The starting design is a 125-residue nanobody that sits against the strands and an adjoining loop of a bacterial Rieske domain-containing protein.

Target sequence: MDYTKVLAVDAIANDSKRIVVVNDNKMLLARVEDQYYAIDNVCPHMDGSLGDGILKGYVITCPKHGSQFDIRDGKVVKRGKIAFVKVKVDNCKTYEVKIEGKDVFIGIE

Starting nanobody: EVQLVESGGGLVQPGGSLRLSCAASRFTINDYVSYWVRQAPGKGLEWVSEISDRSGTTKYPDSVKGRFTISRDNAKNTLYLQMNSLRPEDTAVYYCAAHPRIIVITSGQGAFDYRGQGTLVTVSS

In silico complex, binder last:
Amino acid sequence: MDYTKVLAVDAIANDSKRIVVVNDNKMLLARVEDQYYAIDNVCPHMDGSLGDGILKGYVITCPKHGSQFDIRDGKVVKRGKIAFVKVKVDNCKTYEVKIEGKDVFIGIE
Amino acid sequence: EVQLVESGGGLVQPGGSLRLSCAASRFTINDYVSYWVRQAPGKGLEWVSEISDRSGTTKYPDSVKGRFTISRDNAKNTLYLQMNSLRPEDTAVYYCAAHPRIIVITSGQGAFDYRGQGTLVTVSS
């Protein structure tokens, strides 16, 4: 696991998200309740960009079909719909985040 | 070279107001997430305001909400922080800063944020 410095701890407001790209890994970094979380930016449902979605509390809503994920563990909170049919939606991959000094690091294998 | 230059700091009495300015050169500030952080004597850095790229959505911590207003003048390529109802605990060096809306890290390089050198605000009677 290789940790990469991605952002200063004070460079992102609480309740905010950023799209971060490290060596072709496109991720969503979020700060909620002064904790930092990282998940894959690509929504597993229809390849939507979670960074373009809506973050409310710990829940990110994909803008394509409305699937919702918890940013702490990547688990599906609400499945999106196509014509009133619930579809299988995989969990999002999560990434380890650590704080060293004043900097946020994301672990990538 | 890219620069952010803060100005407008000074000595002010409690209850007073100051407007900080942050002039950006060699990049278009509207294309960046821009923010203010402060460092009080003997303390760590504290985020105090943010304005999103392009859309202009603003965010504030509870400690300054309702008293501080971040804004951007794209014609002047300048970021502002209007600080009202100042309190002694607002005494700090204030820094403006910016980073790209999509943060791209290549192998061998760390994250970029552009940060000014700071302007001192002292709130004291």

Numbering runs sequentially along each chain and follows no antibody scheme. All the structures and binding changes here are computed, and none is measured.

The nanobody's CDR3 pairs with a target strand, Ile103 and Ile105 making backbone hydrogen bonds along the target's Ile19 to Val21 stretch. Next to this, residues from the framework and all three CDRs meet the target loop that begins at Asp10. The target's Arg18 lies among the binder's Val33, Glu50, His99 and Ile103.

The first round makes I105F. Besides its backbone pairing with target Val21, Ile105 rests its side chain on the target's Val6 and Val22. This variant is predicted to be a far weaker binder than the start, which remains the working design. It cannot be placed reliably on the target, perhaps because a rigid ring is too bulky to lie against those valines while the strands stay paired.

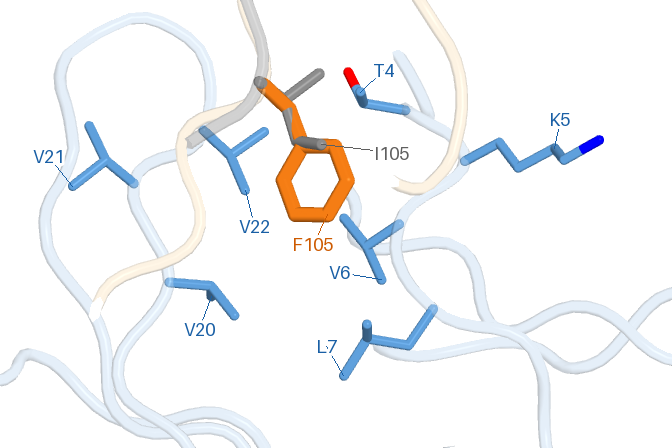
I105F near target Val6, Val21 and Val22, with the old side chain in gray, the new one in orange and target residues in blue. The close-ups each come from a single predicted structure, whose polar contacts are dashed; a bond that most other predictions lack is treated as absent in the text.

V104G removes a CDR3 side chain that leans on target Val21. Carrying it, the modelled complex appears much less stable than the working design. No dependable binding geometry emerges. Glycine probably costs both the hydrophobic contact and the β-branching that helps keep this segment extended.

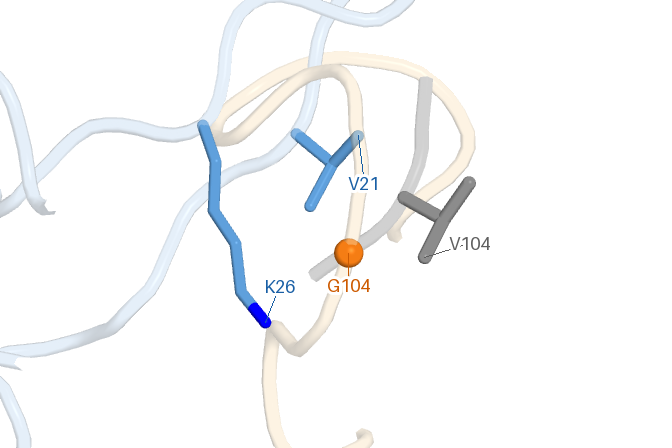
V104G laid onto the earlier design's pose, with target Val21 and Lys26.

In V33W+R101W, tryptophans replace CDR1's Val33, which contacts target Arg18, and CDR3's Arg101, which only grazes target Ile19. Against the working design, the pair likely loses heavily on predicted binding. Its position on the target is uncertain. Crowding around Arg18 is plausible, though either substitution could be responsible.

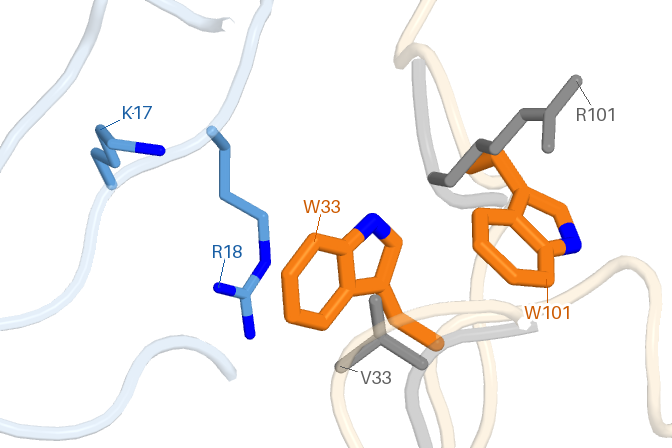
V33W+R101W with target Lys17 and Arg18.

E50R reverses a charge in CDR2. Glu50 forms a salt bridge with target Arg18, and it both touches target Ala13 and hydrogen-bonds to that residue's backbone. The takeaway is that predicted binding deteriorates sharply. There is no trustworthy structure to inspect, but I suspect that attraction to Arg18 has turned into repulsion.

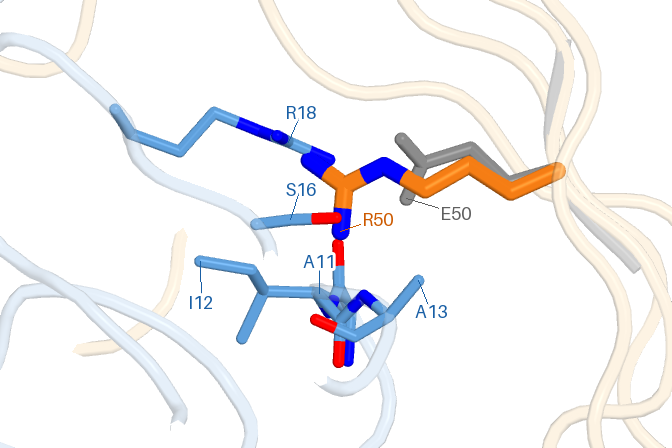
E50R laid onto the earlier design's pose, with target Ala13, Ser16 and Arg18.

I102R puts arginine where CDR3's Ile102 lies against target Ile19. The variant is expected to be a much weaker binder than the working design. It finds no well-defined placement, and a flexible, charged side chain may be a poor substitute in a contact between two isoleucines.

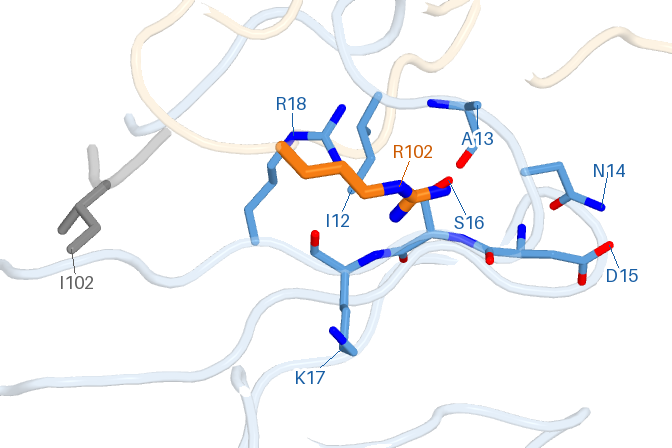
I102R laid onto the earlier design's pose, with target residues Ile12 through Arg18.

K59P+A111K changes two separate sites. Lys59 in CDR2 touches target Ala13 and hydrogen-bonds to the target's Ser16 and Asp15 backbone, while Ala111 in CDR3 sits against target Val6. With both substitutions, the computed complex appears less stable than the working design. The new contacts cannot be assigned. Proline lacks lysine's hydrogen-bond donors, and lysine may be too long at 111, but this round cannot separate the two effects.

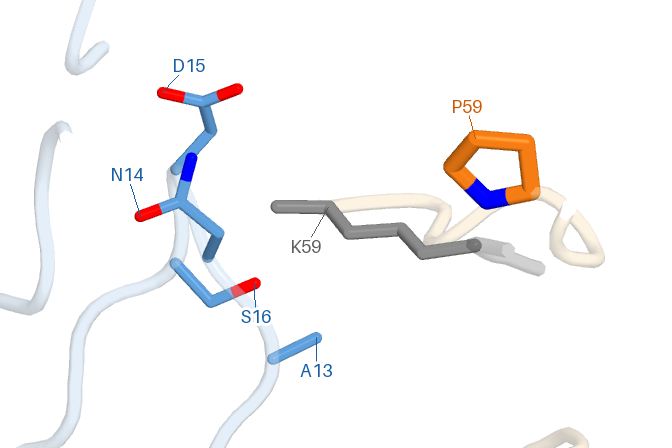
K59P with target Ala13, Asn14, Asp15 and Ser16.

In V104I+T106N, the CDR3 residues replaced are Val104, which rests on target Val21, and Thr106, which just brushes target Asn23. The pair likely ties with the working design on predicted binding and is not carried forward. Ile104 keeps the Val21 contact, and Asn106 is as peripheral as the threonine. Set beside the glycine result, this suggests that either β-branched hydrophobic residue serves at 104.

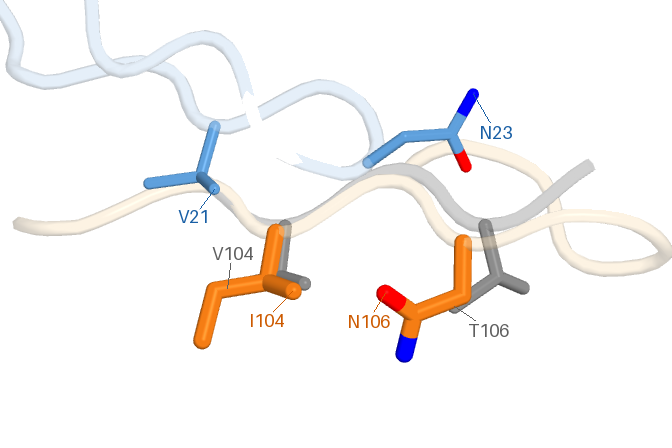
V104I+T106N with target Val21 and Asn23.

I102E+I103W alters neighbors in CDR3. Ile102 contacts target Ile19, while Ile103 nestles among the target's Leu7, Arg18 and Val20 and pairs its backbone with Ile19 and Val21. Here the prediction is that binding deteriorates severely. No reliable arrangement of the complex results. A charge beside Ile19, an oversized indole at 103, or both could upset the strand pairing.

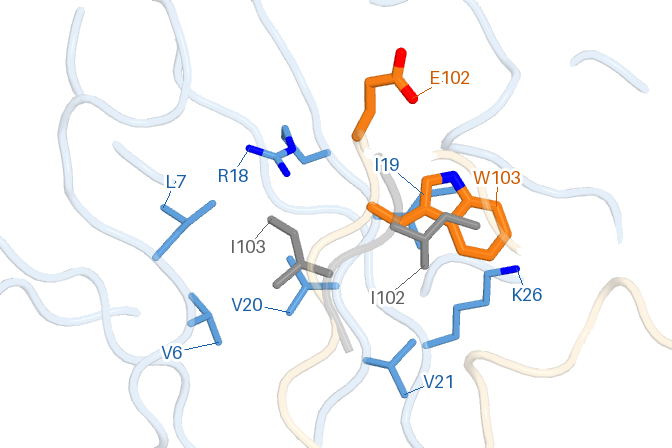
I102E+I103W with target Leu7 and Arg18 through Val21.

Next comes H99F+I105S. His99 in CDR3 touches the target's Leu7, Ala11 and Arg18, hydrogen-bonding to Arg18 and the Ala11 backbone, and Ile105 covers target Val6 and Val22. This variant is predicted to be a weaker binder than the working design.

Phe99 still touches Leu7 and Ala11 but makes neither hydrogen bond. Ser105 keeps the backbone pairing with target Val21 and bonds to the backbone of target Lys5, while giving up the contacts with Val6 and Val22. Elsewhere, binder Ala111 gains a backbone bond to Val6, but binder Val37, Lys59 and Ile103 lose their packing against target Asp10, Ala13 and Leu7, respectively. The new bonds apparently do not repay the combined losses.

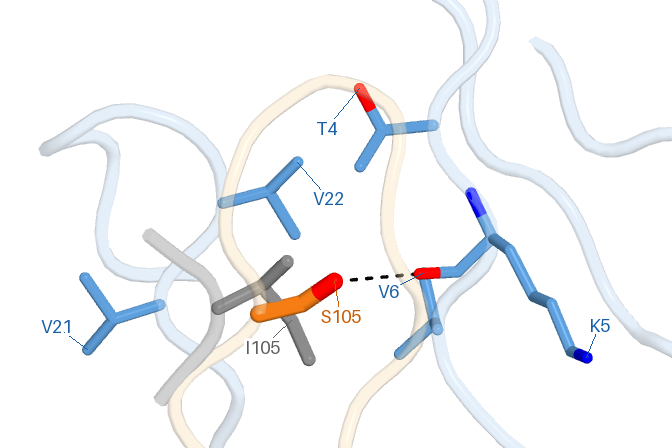
I105S with target Lys5, Val6, Val21 and Val22.

E50P+K59I replaces two charged CDR2 residues that both touch target Ala13. Glu50 also bonds to that residue's backbone and pairs with target Arg18, and Lys59 bonds to target Asp15 and Ser16. Carrying these substitutions, the modelled complex appears far less stable than the working design. Its geometry is unresolved. Neither new side chain can supply those polar interactions, and proline may also distort the binder's backbone.

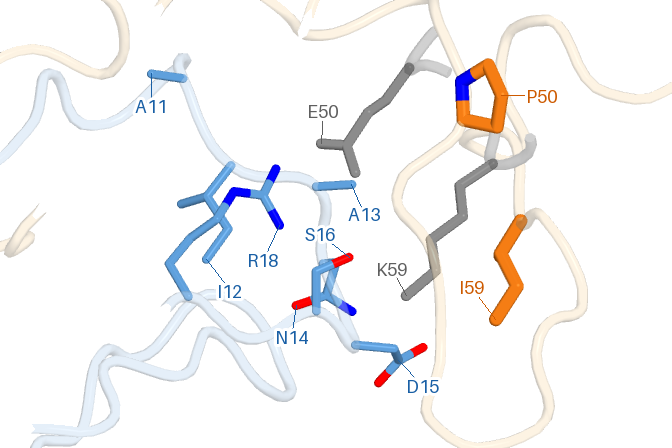
E50P+K59I laid onto the earlier design's pose, with target Ala13, Asp15, Ser16 and Arg18.

Y35R+I103Y changes CDR1's Tyr35, which lies on target Ala11, along with Ile103 in its niche among target Leu7, Arg18 and Val20. Against the working design, it likely loses on predicted binding by a wide margin. No credible placement is found. As with tryptophan, a ring at 103 may not fit, although the new charge at 35 could matter as much.

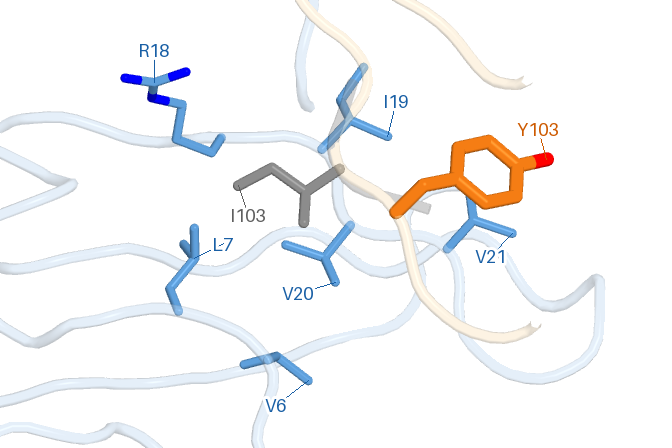
I103Y with target Leu7, Arg18, Ile19 and Val20.

R101P places proline in CDR3 where Arg101 makes only glancing contact with target Ile19. The takeaway is that predicted binding improves, and this variant becomes the working design. Pro101 merely skims target Arg18 and Ile19, so direct contacts do not explain the gain. Proline may hold the loop in a shape ready for strand pairing, or removing a positive charge near Arg18 may help.

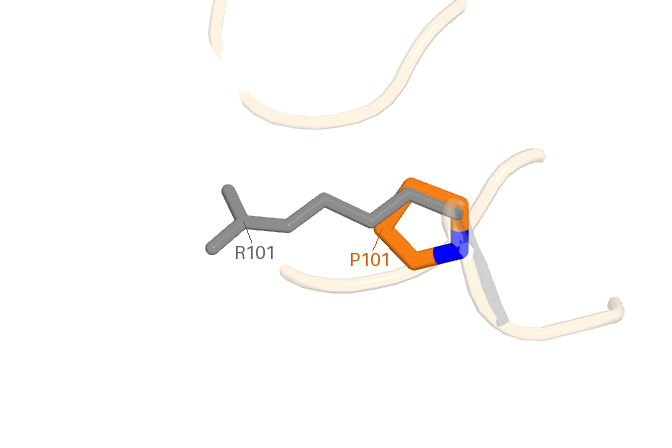
R101P, with no target residue close enough to be drawn.

On that background, V33K+I103L changes two residues that flank target Arg18, with Ile103 also touching target Leu7 and Val20. The variant is predicted to be a far weaker binder than the working design. Its contacts cannot be read with any confidence. Lysine could repel Arg18, and leucine, though the same size as isoleucine, lacks its strand-favoring β-branch. Either might account for the loss.

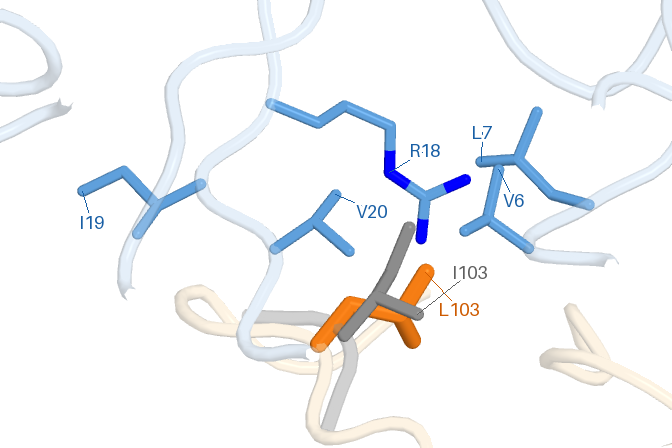
I103L with target Val6, Leu7, Arg18 and Val20.

H99Y+P101I replaces His99, which now touches target Leu7 and Arg18 and bonds to the backbone of target Ala11, and Pro101, which hardly reaches the target. With this pair, the computed complex appears less stable than the working design.

Tyr99 rests on Leu7 and Ala11 but loses the hydrogen bond and the Arg18 contact, while Ile101 only grazes target Ile19. Binder Ile105 picks up target Val20 but loses a backbone bond to target Asn23, and binder Ala111 gains one to target Val6. The binder's Val37 and Lys59 no longer touch target Asp10 and Ala13, respectively. The resemblance to Phe99 suggests that a large ring suits this polar site poorly, though losing the proline may also contribute.

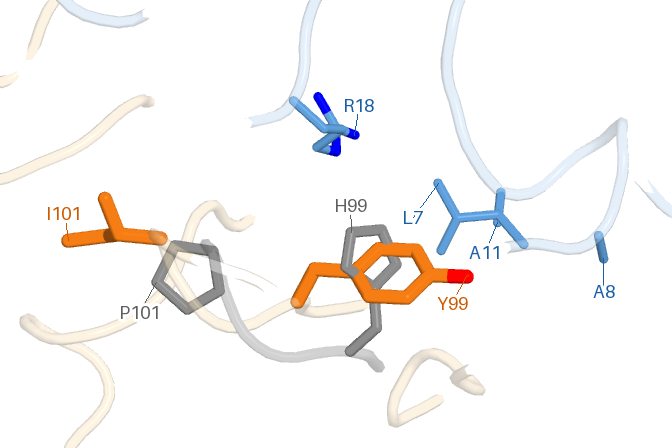
H99Y+P101I with target Leu7, Ala8, Ala11 and Arg18.

R54K+H99Q combines a change at CDR2's Arg54, which has no consistent target contact, with another at His99, beside target Leu7, Ala11 and Arg18. It likely wins on predicted binding by a wide margin, and both substitutions join R101P in the working design.

Lys54 makes no lasting contact either, whereas Gln99 lies against Arg18 and hydrogen-bonds to both it and the Ala11 backbone. The binder's Trp47 gains a bond from its backbone to target Asp10 and a contact with target Asn14, and binder Glu50 adds a bond to target Ser16. In exchange, binder Val37 and Leu45 let go of Asp10, and binder Ile103 leaves Leu7. A flexible amide bridging Ala11 and Arg18 is an attractive explanation, but neither substitution is tested alone, so the gain belongs to the pair.

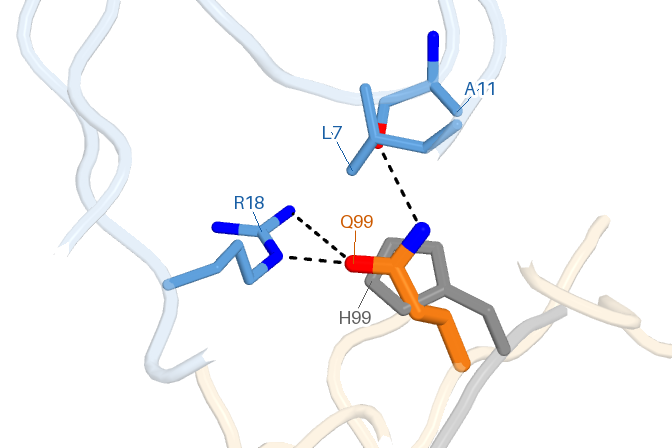
H99Q with target Leu7, Ala11 and Arg18.

N30S shortens Asn30, a CDR1 residue with no persistent target contact. The takeaway is that predicted binding holds steady, and the working design keeps its asparagine. Ser30 likewise has no regular partner on the target, which probably explains the indifference.

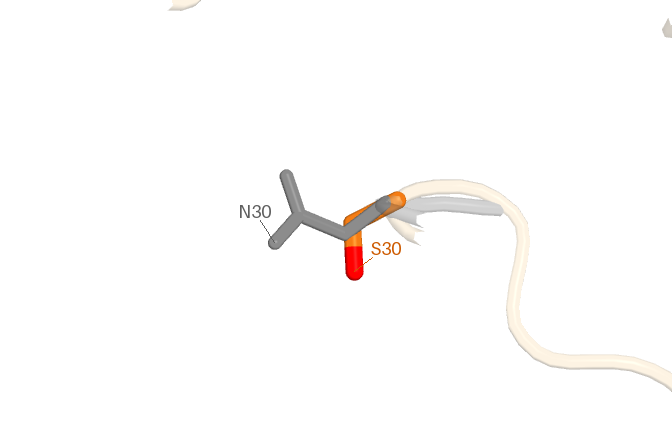
N30S, with no target residue near enough to be drawn.

The best design overall carries R54K+H99Q+R101P. Its interface is modelled with confidence, and it is predicted to bind far better than the start.

Final nanobody: EVQLVESGGGLVQPGGSLRLSCAASRFTINDYVSYWVRQAPGKGLEWVSEISDKSGTTKYPDSVKGRFTISRDNAKNTLYLQMNSLRPEDTAVYYCAAQPPIIVITSGQGAFDYRGQGTLVTVSS

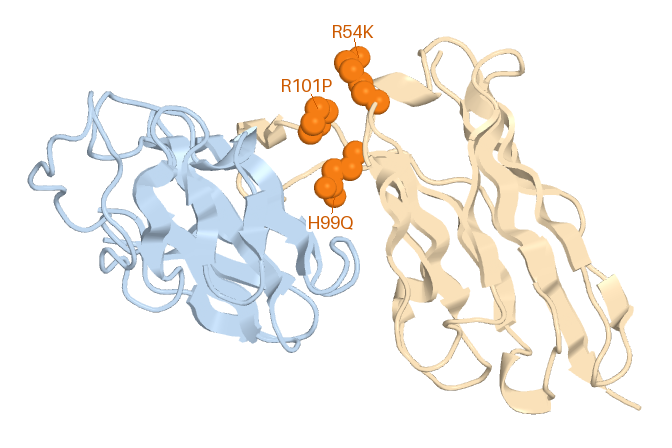
The whole final complex, with the target in pale blue, the binder in pale orange and the side chains that differ from the start as orange spheres.

Against this target, the predictions favor a CDR3 strand whose backbone pairs with the target's Ile19 and Val21 and whose β-branched hydrophobic side chains cover the surrounding surface. That means isoleucine at binder positions 102, 103 and 105 and valine or isoleucine at 104, preceded by proline at 101. Around the target's Arg18 and its neighboring loop, they favor glutamate at binder position 50 for the salt bridge and a hydrogen-bonding residue at 99, with glutamine faring best in company with Lys54. The binder's Val33, Tyr35, Trp47, Lys59 and Ala111 complete the interface.

The predictions argue most directly against arginine at 50 or 102, glycine at 104 and phenylalanine at 105. More tentatively, since the evidence comes from paired substitutions, they disfavor phenylalanine or tyrosine at 99, aromatics or leucine at 103, serine at 105, positive charge at 33, 35 or 111, and the loss of the polar side chains at 50 and 59.